The starting design was a 116-residue nanobody modeled against 5-hydroxyisourate hydrolase from Actinomycetes, with its CDRs spread over a short target helix and the neighboring strands.

Target sequence: MTPDQNASHSADQNAGRSTPATISTHVLDAALGRPAADLPLTLTDPDGTAHPLSTDADGRARLPDGAAPGIWTLTFETGPWFAAQDRATFYPSIEVCFEVVAGEHHHVALLLSPFAYTTYRGS

Starting nanobody: QLQLVESGGGLVQAGGSMRLSCAASGTILNALMGWHRQAPGKQRELVAKILTSLTKYDDSVKGRFTISRDNTKNTVYLQMNSLKVEDTAVYYCAALTWRGGYRYYWGQGTQVTVSS

A model of the two together, with the target as the first chain:
Amino acid sequence: MTPDQNASHSADQNAGRSTPATISTHVLDAALGRPAADLPLTLTDPDGTAHPLSTDADGRARLPDGAAPGIWTLTFETGPWFAAQDRATFYPSIEVCFEVVAGEHHHVALLLSPFAYTTYRGS
Amino acid sequence: QLQLVESGGGLVQAGGSMRLSCAASGTILNALMGWHRQAPGKQRELVAKILTSLTKYDDSVKGRFTISRDNTKNTVYLQMNSLKVEDTAVYYCAALTWRGGYRYYWGQGTQVTVSS
């Protein structure tokens, strides 16, 4: 009997039909030149459902499962984060709206300072 | 509006231990949570604060007090060990969140009295 399952590239697997879209972020504290660790985040999906996250010691976070296509918002809770460090900021929060496309990875990068930020799509 | 309710205060002898709890009416996951205290005739002062896993303590309580949180219960704790008469105060739970503007929320306070 031919083992149909050991063809790891069988036509039955549709990489584009599963929920393969992914979202991640990386936050650098550009004022101190280090990762922004322990930064609370919220990803809001196209249905308006909130998915709470936080950055790890390397300033990174990712949505653990696949993302539905559509419009998402990533909210960085910068006010509390700077306050925890006794640092003032202009930004009580930062919201980045972006589009998720099926089958793609979406990396939302943030270079963060108390009174300036830059965001861009990375890889 | 986030509401905070403290519990666990009371009378304890010096050298004893006590745990305070602060139950929140909503999620505390993205909030900077803290414990403050106000002794008679003194200004309210920070005791400890926690954001995610990042903690900071006032020097007078380091090594004796531990702040912690349980996000599934929306509850913040203050474990107080090796209590001193100087720790006598009303203890307040506080939250700093972005929701609805940059806002502080305060509980009503719980009395801790340390007898010699």

Numbering is sequential along each chain, with no antibody scheme applied. All structures and outcomes here were computed, and none has experimental support.

CDR2 made most of the contacts. Its Leu51 lay against target Pro40, Pro80, Trp81 and Ala84, Thr52 and Ser53 hydrogen-bonded to target Asp38, and Lys49 and Lys56 formed salt bridges with target Asp86. In CDR1, Leu29 met target Pro52, Asn30 hydrogen-bonded to target Thr42, and Leu32 covered Ala83 and Ala84 on the target helix. From CDR3, Tyr102 reached target Gly79 and Pro92.

Step 1 was Asn30Trp in CDR1, and its predicted effect on binding was neutral. The indole kept the hydrogen bond to target Thr42 and the contact with Glu77, but leaned on Thr42 instead of Pro40. Binder Tyr102 lost its hydrogen bond to the target Gly79 backbone. The extra bulk brought no apparent net gain, so the starting design remained the baseline.

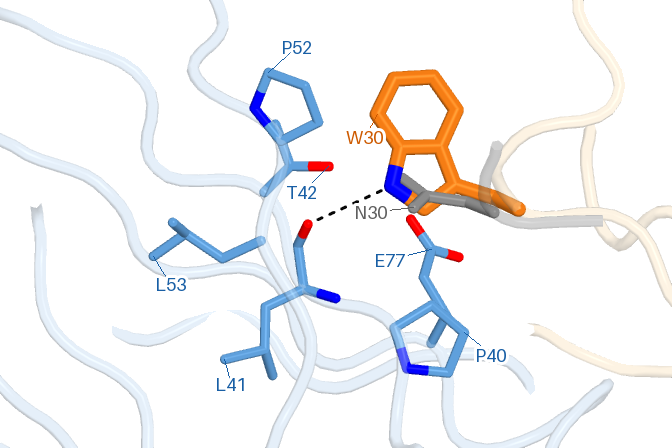
Asn30Trp, with the old side chain in gray, the new one in orange, and target residues including Pro40, Thr42 and Glu77 in blue. Each close-up shows one of several predicted models, with close polar atoms joined by dashes; a bond that most other predictions lack is treated as absent in the text.

Step 2 checked Leu51Ile in silico, and it looked like a wash. Isoleucine at this CDR2 position still touched target Pro40, Pro80 and Ala84, though no longer Trp81. Either isomer seemed able to cover this nonpolar patch, and the baseline kept leucine.

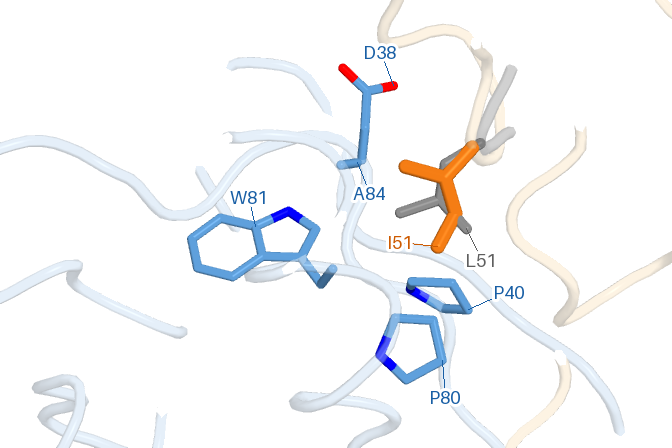
Leu51Ile among target Pro40, Pro80, Trp81 and Ala84.

For step 3, Leu29Thr+Tyr102Leu, computed binding was essentially unaltered. Neither new residue held a lasting contact, giving up the old ones with target Pro52, Gly79 and Pro92, and binder Asn30 let go of target Pro40 and Thr42. Meanwhile, Trp98 in CDR3 settled against target Gly79 and Ala83, which may have compensated. Neither edit was kept.

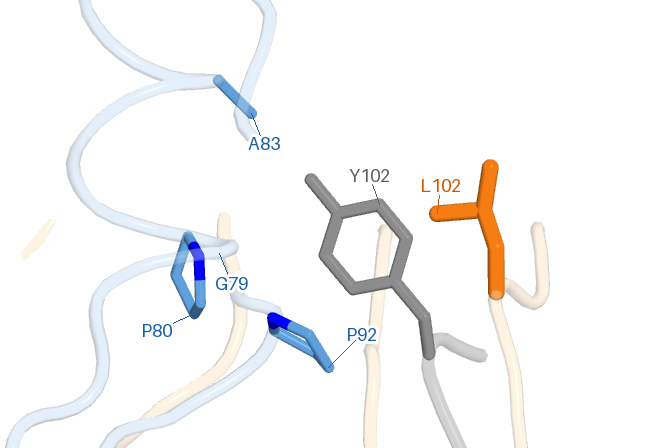
Tyr102Leu beside target Gly79, Pro80, Ala83 and Pro92.

In step 4, modeling suggested that with Leu32Ala+Trp98Arg the binder lost a great deal of affinity, and the pair was dropped. No reliable binding arrangement emerged. Leu32 had covered target Ala83 and Ala84, whereas Trp98 had only grazed target Glu77, Pro92 and Ser93. Alanine may have been too short to cover the helix, but the new charge could also have been responsible.

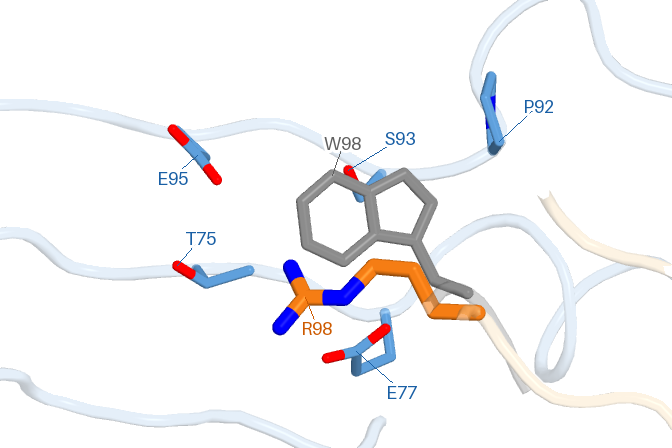
Trp98Arg near target Glu77, Pro92, Ser93 and Glu95.

The step 5 variant, Leu32Tyr+Trp98Ile, was predicted to preserve affinity. Tyr32 covered the same two target alanines, and Ile98 made firmer contact than tryptophan had, against target Glu77 and Pro80. Binder Asn30 gained hydrogen bonds to target Glu77 and the Leu41 backbone, while binder Lys49 lost its hold on target Ala83 and Ala84. Gains and losses apparently canceled, and the baseline stood.

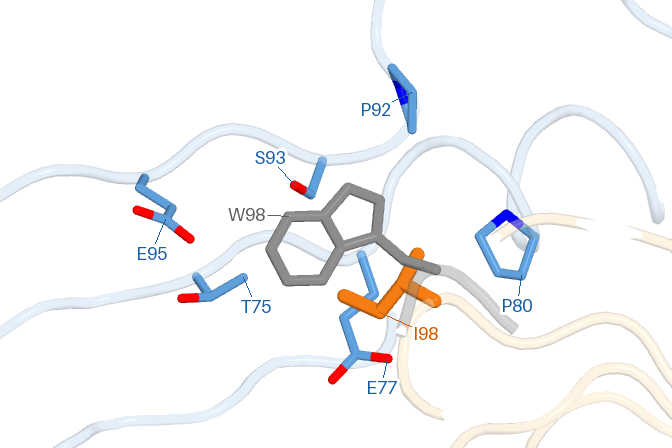
Trp98Ile with target Glu77, Pro80, Pro92 and Ser93.

Step 6 modeled Leu29Phe+Trp98Phe, which appeared to enhance binding. Where Leu29 had reached only target Pro52, Phe29 spread across Pro40, Leu41, Pro52 and Leu53 on the target strands. Phe98 sat on target Gly79, Pro80 and Ala83, and binder Arg99 gained a salt bridge to target Glu77. The hydrogen bonds from binder Asn30 and Tyr102 were lost. Flat rings pack well against proline and glycine, which plausibly outweighed those losses, although neither edit can take sole credit. Both entered the baseline.

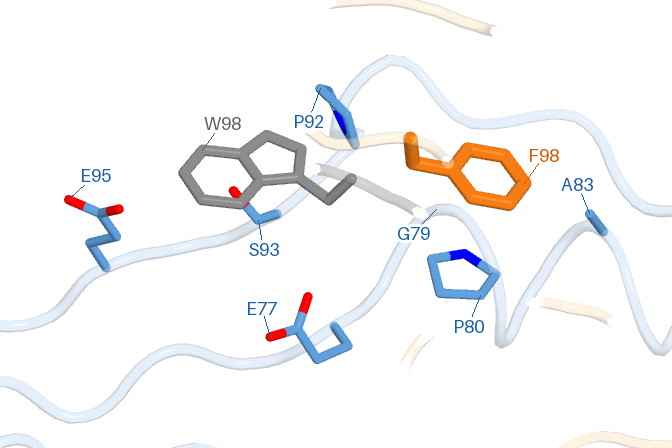
Trp98Phe with target Glu77, Gly79, Pro80 and Ala83.

In step 7, the predicted effect of Leu32Tyr+Phe98Gly on binding was severely detrimental. The variant could not be placed on the target with confidence and was discarded. Since Tyr32 had been tolerated alongside Ile98, suspicion fell on the glycine, which removed the ring lying on target Gly79, Pro80 and Ala83 and may have loosened CDR3. It was not tested alone, however.

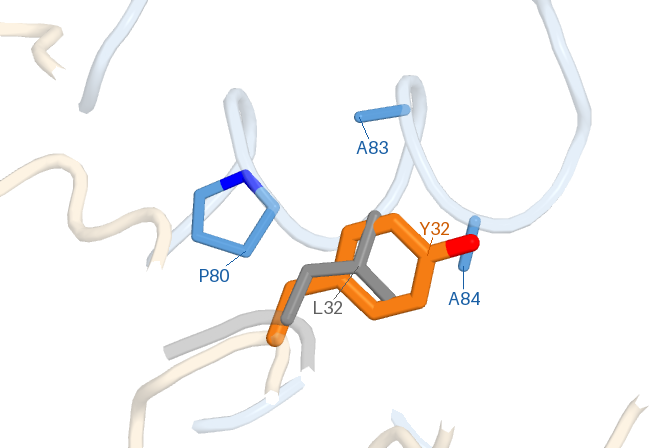
Leu32Tyr next to target Pro80, Ala83 and Ala84.

Step 8 checked Phe29Val+Asn30Thr computationally, and it looked like a downgrade. Val29 only brushed target Pro52, where phenylalanine had spanned the strand surface, while Thr30 touched target Glu77 just as asparagine had. Lost reach at binder position 29 seemed the likelier cause, and the baseline was unchanged.

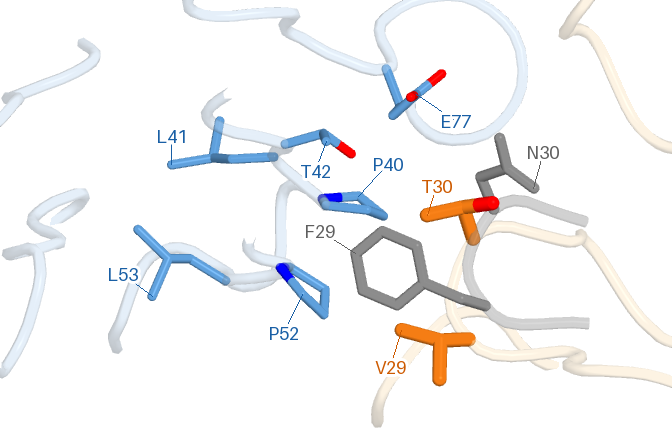
Phe29Val+Asn30Thr with target Pro40, Leu41, Pro52, Leu53 and Glu77.

For step 9, Phe98Val, the computation gave tighter binding. Valine kept target Pro80 and exchanged Gly79 and Ala83 for Ser93. Around it, binder Leu32 reached target Pro80 and binder Tyr102 came to rest on target Gly79 and Pro92. The smaller side chain may have let its neighbors sit closer, evidently offsetting the loss of the binder Arg99 salt bridge and of Phe29's contact with target Leu41. Val98 was carried forward.

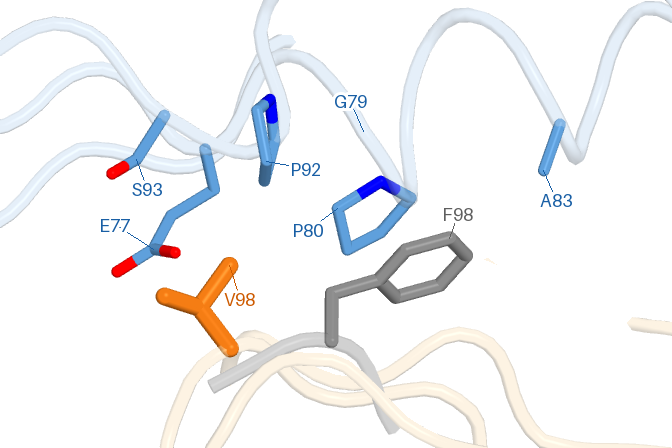
Phe98Val among target Gly79, Pro80, Ala83 and Ser93.

In step 10, modeling suggested that with Leu54Ile the binder retained its affinity. Both isomers rested against target Asp38 from CDR2, and no other contact changed, as might be expected of so conservative a swap. The edit was not adopted.

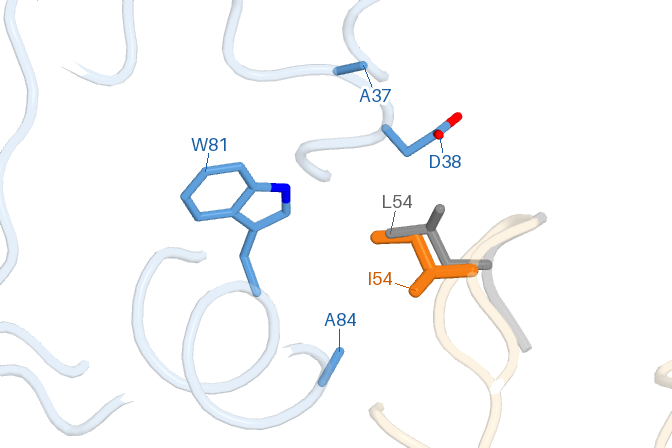
Leu54Ile near target Ala37, Asp38, Trp81 and Ala84.

The step 11 variant, Leu96Ile+Tyr102Phe, was predicted to lower affinity. In CDR3, position 96 stayed at the fringe of target Pro80 and Ala83. Phe102 kept target Pro92 but shifted from Gly79 to Thr89, and binder Lys49 lost its hydrogen bond to the target Ala83 backbone. The binder may have sat less well, though the contacts did not reveal which edit moved it. Both were set aside.

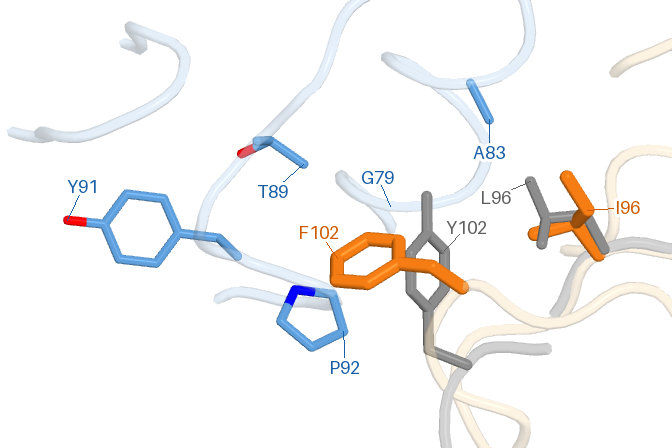
Leu96Ile+Tyr102Phe, with the old binder laid onto the new pose, near target Gly79, Ala83, Thr89 and Pro92.

Step 12 modeled Phe29Gly+Leu96Val, which appeared to impair binding badly. Gly29 had no side chain to put on target Pro52 and Leu53, and Val96 only skimmed target Pro80. The damage extended to CDR2, where Thr52 and Leu54 came away from target Asp38. Phe29 may therefore have helped to hold the whole binder in position, although the shorter residue at 96 could have contributed. The baseline stayed as it was.

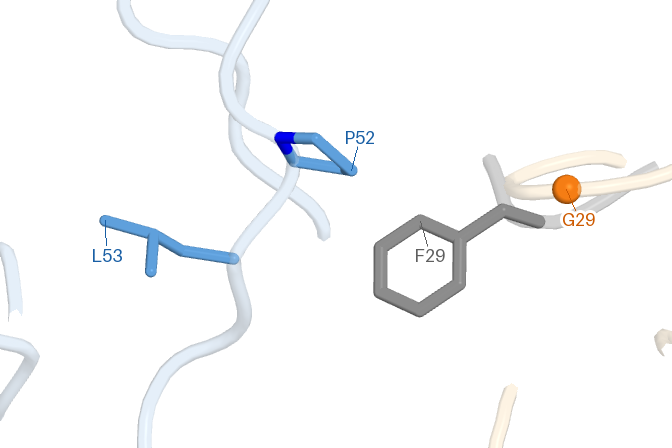
Phe29Gly opposite target Pro52 and Leu53.

In step 13, the predicted effect of Thr52Arg+Leu54Ile on binding was favorable. Thr52 had touched target Asp38 and Pro40 and hydrogen-bonded to the Asp38 backbone. Arg52 instead formed a salt bridge with that aspartate and a hydrogen bond to target Ser54, while binder Ile54 added target Ala84. Binder Asn30 left target Glu77 and bonded to the target backbone at Leu41 and Leu53, and binder Leu96 replaced Leu32 and Leu51 on target Pro80. Because Leu54Ile alone had been neutral, the long, positive arginine probably drove the gain, perhaps with help from its partner. Both edits joined the baseline.

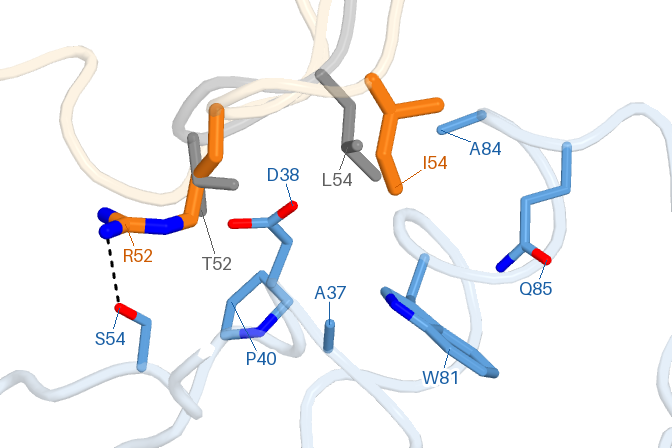
Thr52Arg+Leu54Ile with target Asp38, Pro40, Ser54 and Ala84.

Step 14 checked Arg52Phe+Tyr102Asp in silico, and it looked like a major downgrade. Phe52 could not reproduce arginine's polar bonds and turned up on a different patch, target Gly79, Thr89, Tyr91 and Pro92, suggesting that the binder had reoriented. Asp102 held no stable contact where tyrosine had covered target Gly79, Pro80 and Pro92, a surface with little to offer a carboxylate. Either loss could explain the result, and neither edit was kept.

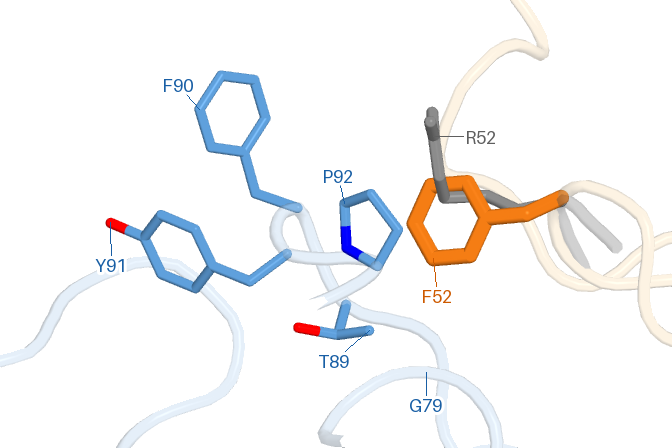
Arg52Phe, with the old binder laid onto the new pose, beside target Gly79, Thr89, Tyr91 and Pro92.

The step 15 variant, Leu32Lys+Ile54Val, was predicted to lower affinity sharply and was rejected. It gave no trustworthy complex, leaving only the old contacts to reason from. Lysine would have brought a charge against the methyl groups of target Ala83 and Ala84, probably a greater cost than trimming binder position 54 beside target Asp38 and Ala84.

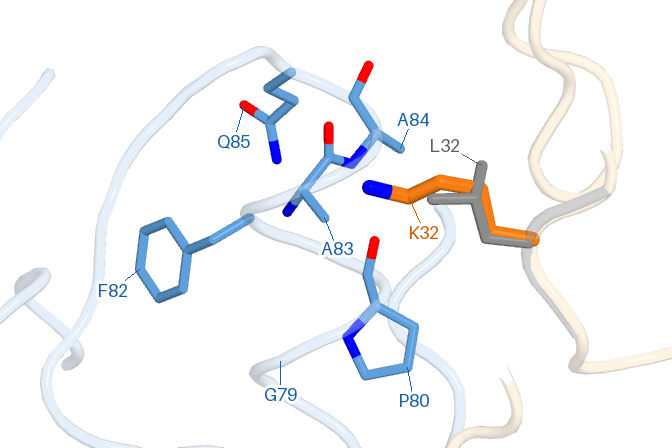
Leu32Lys, with the variant laid onto the earlier design's pose, near target Pro80, Ala83 and Ala84.

Step 16 modeled Leu32Asp+Arg99Lys, which appeared to weaken binding greatly, so it was not carried forward. Again the binder found no convincing placement. Arg99 had made only glancing contact with target Thr42, and lysine preserved its charge. The likelier problem was aspartate, which is costly to strip of water, facing target Ala83 and Ala84.

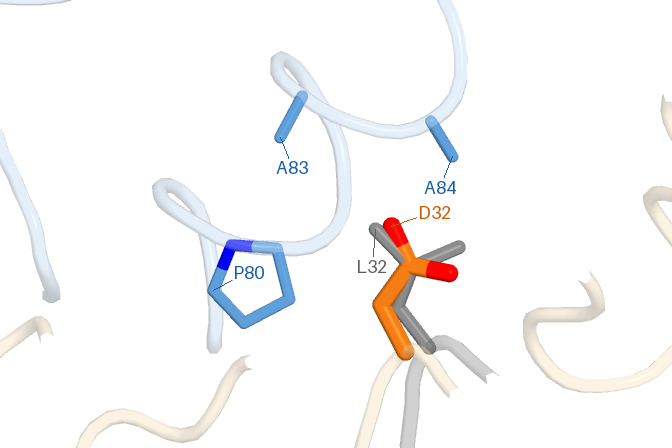
Leu32Asp facing target Pro80, Ala83 and Ala84.

The best design overall was the one from step 13, which differed from the start by Leu29Phe+Thr52Arg+Leu54Ile+Trp98Val. It was predicted to bind far better than the starting nanobody, with a confidently modeled interface.

Final nanobody: QLQLVESGGGLVQAGGSMRLSCAASGTIFNALMGWHRQAPGKQRELVAKILRSITKYDDSVKGRFTISRDNTKNTVYLQMNSLKVEDTAVYYCAALTVRGGYRYYWGQGTQVTVSS

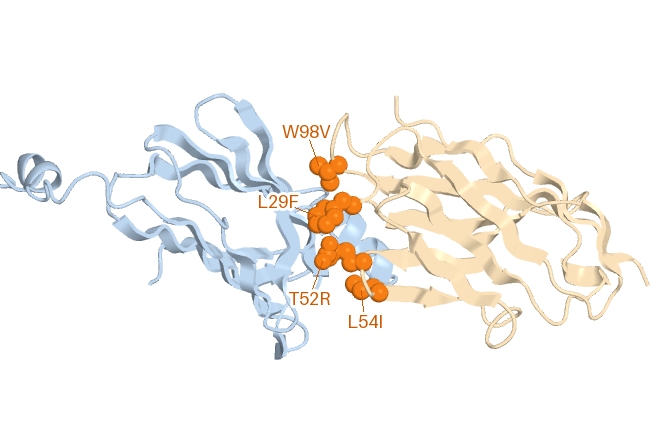
The whole final complex, with the target in pale blue, the binder in pale orange, and the side chains that differ from the start as orange spheres.

Taken together, the predictions favored nonpolar cover over the target helix, with polar anchors around it. On the binder, that meant a sizable uncharged residue at 32, leucine or possibly tyrosine, over target Ala83 and Ala84, and leucine or isoleucine at 51 and 54. Against target Pro80, a compact valine did best at binder position 98, with Leu96 and Tyr102 alongside. On the strands, the models preferred the reach of binder Phe29 to target Pro52, with binder Asn30 bonding to the nearby backbone. The other anchors were binder Arg52 and Ser53 at target Asp38, and binder Lys49 at target Asp86 and the Ala83 backbone.

The predictions disfavored variants with a charge or alanine at binder position 32, glycine or arginine at 98, valine or glycine in place of Phe29, phenylalanine in place of Arg52, or phenylalanine or aspartate in place of Tyr102. Each of those came with a second edit, so the firmest cautions are the recurring ones: keep charge off the target's alanine patch, and keep the ring on its Pro52.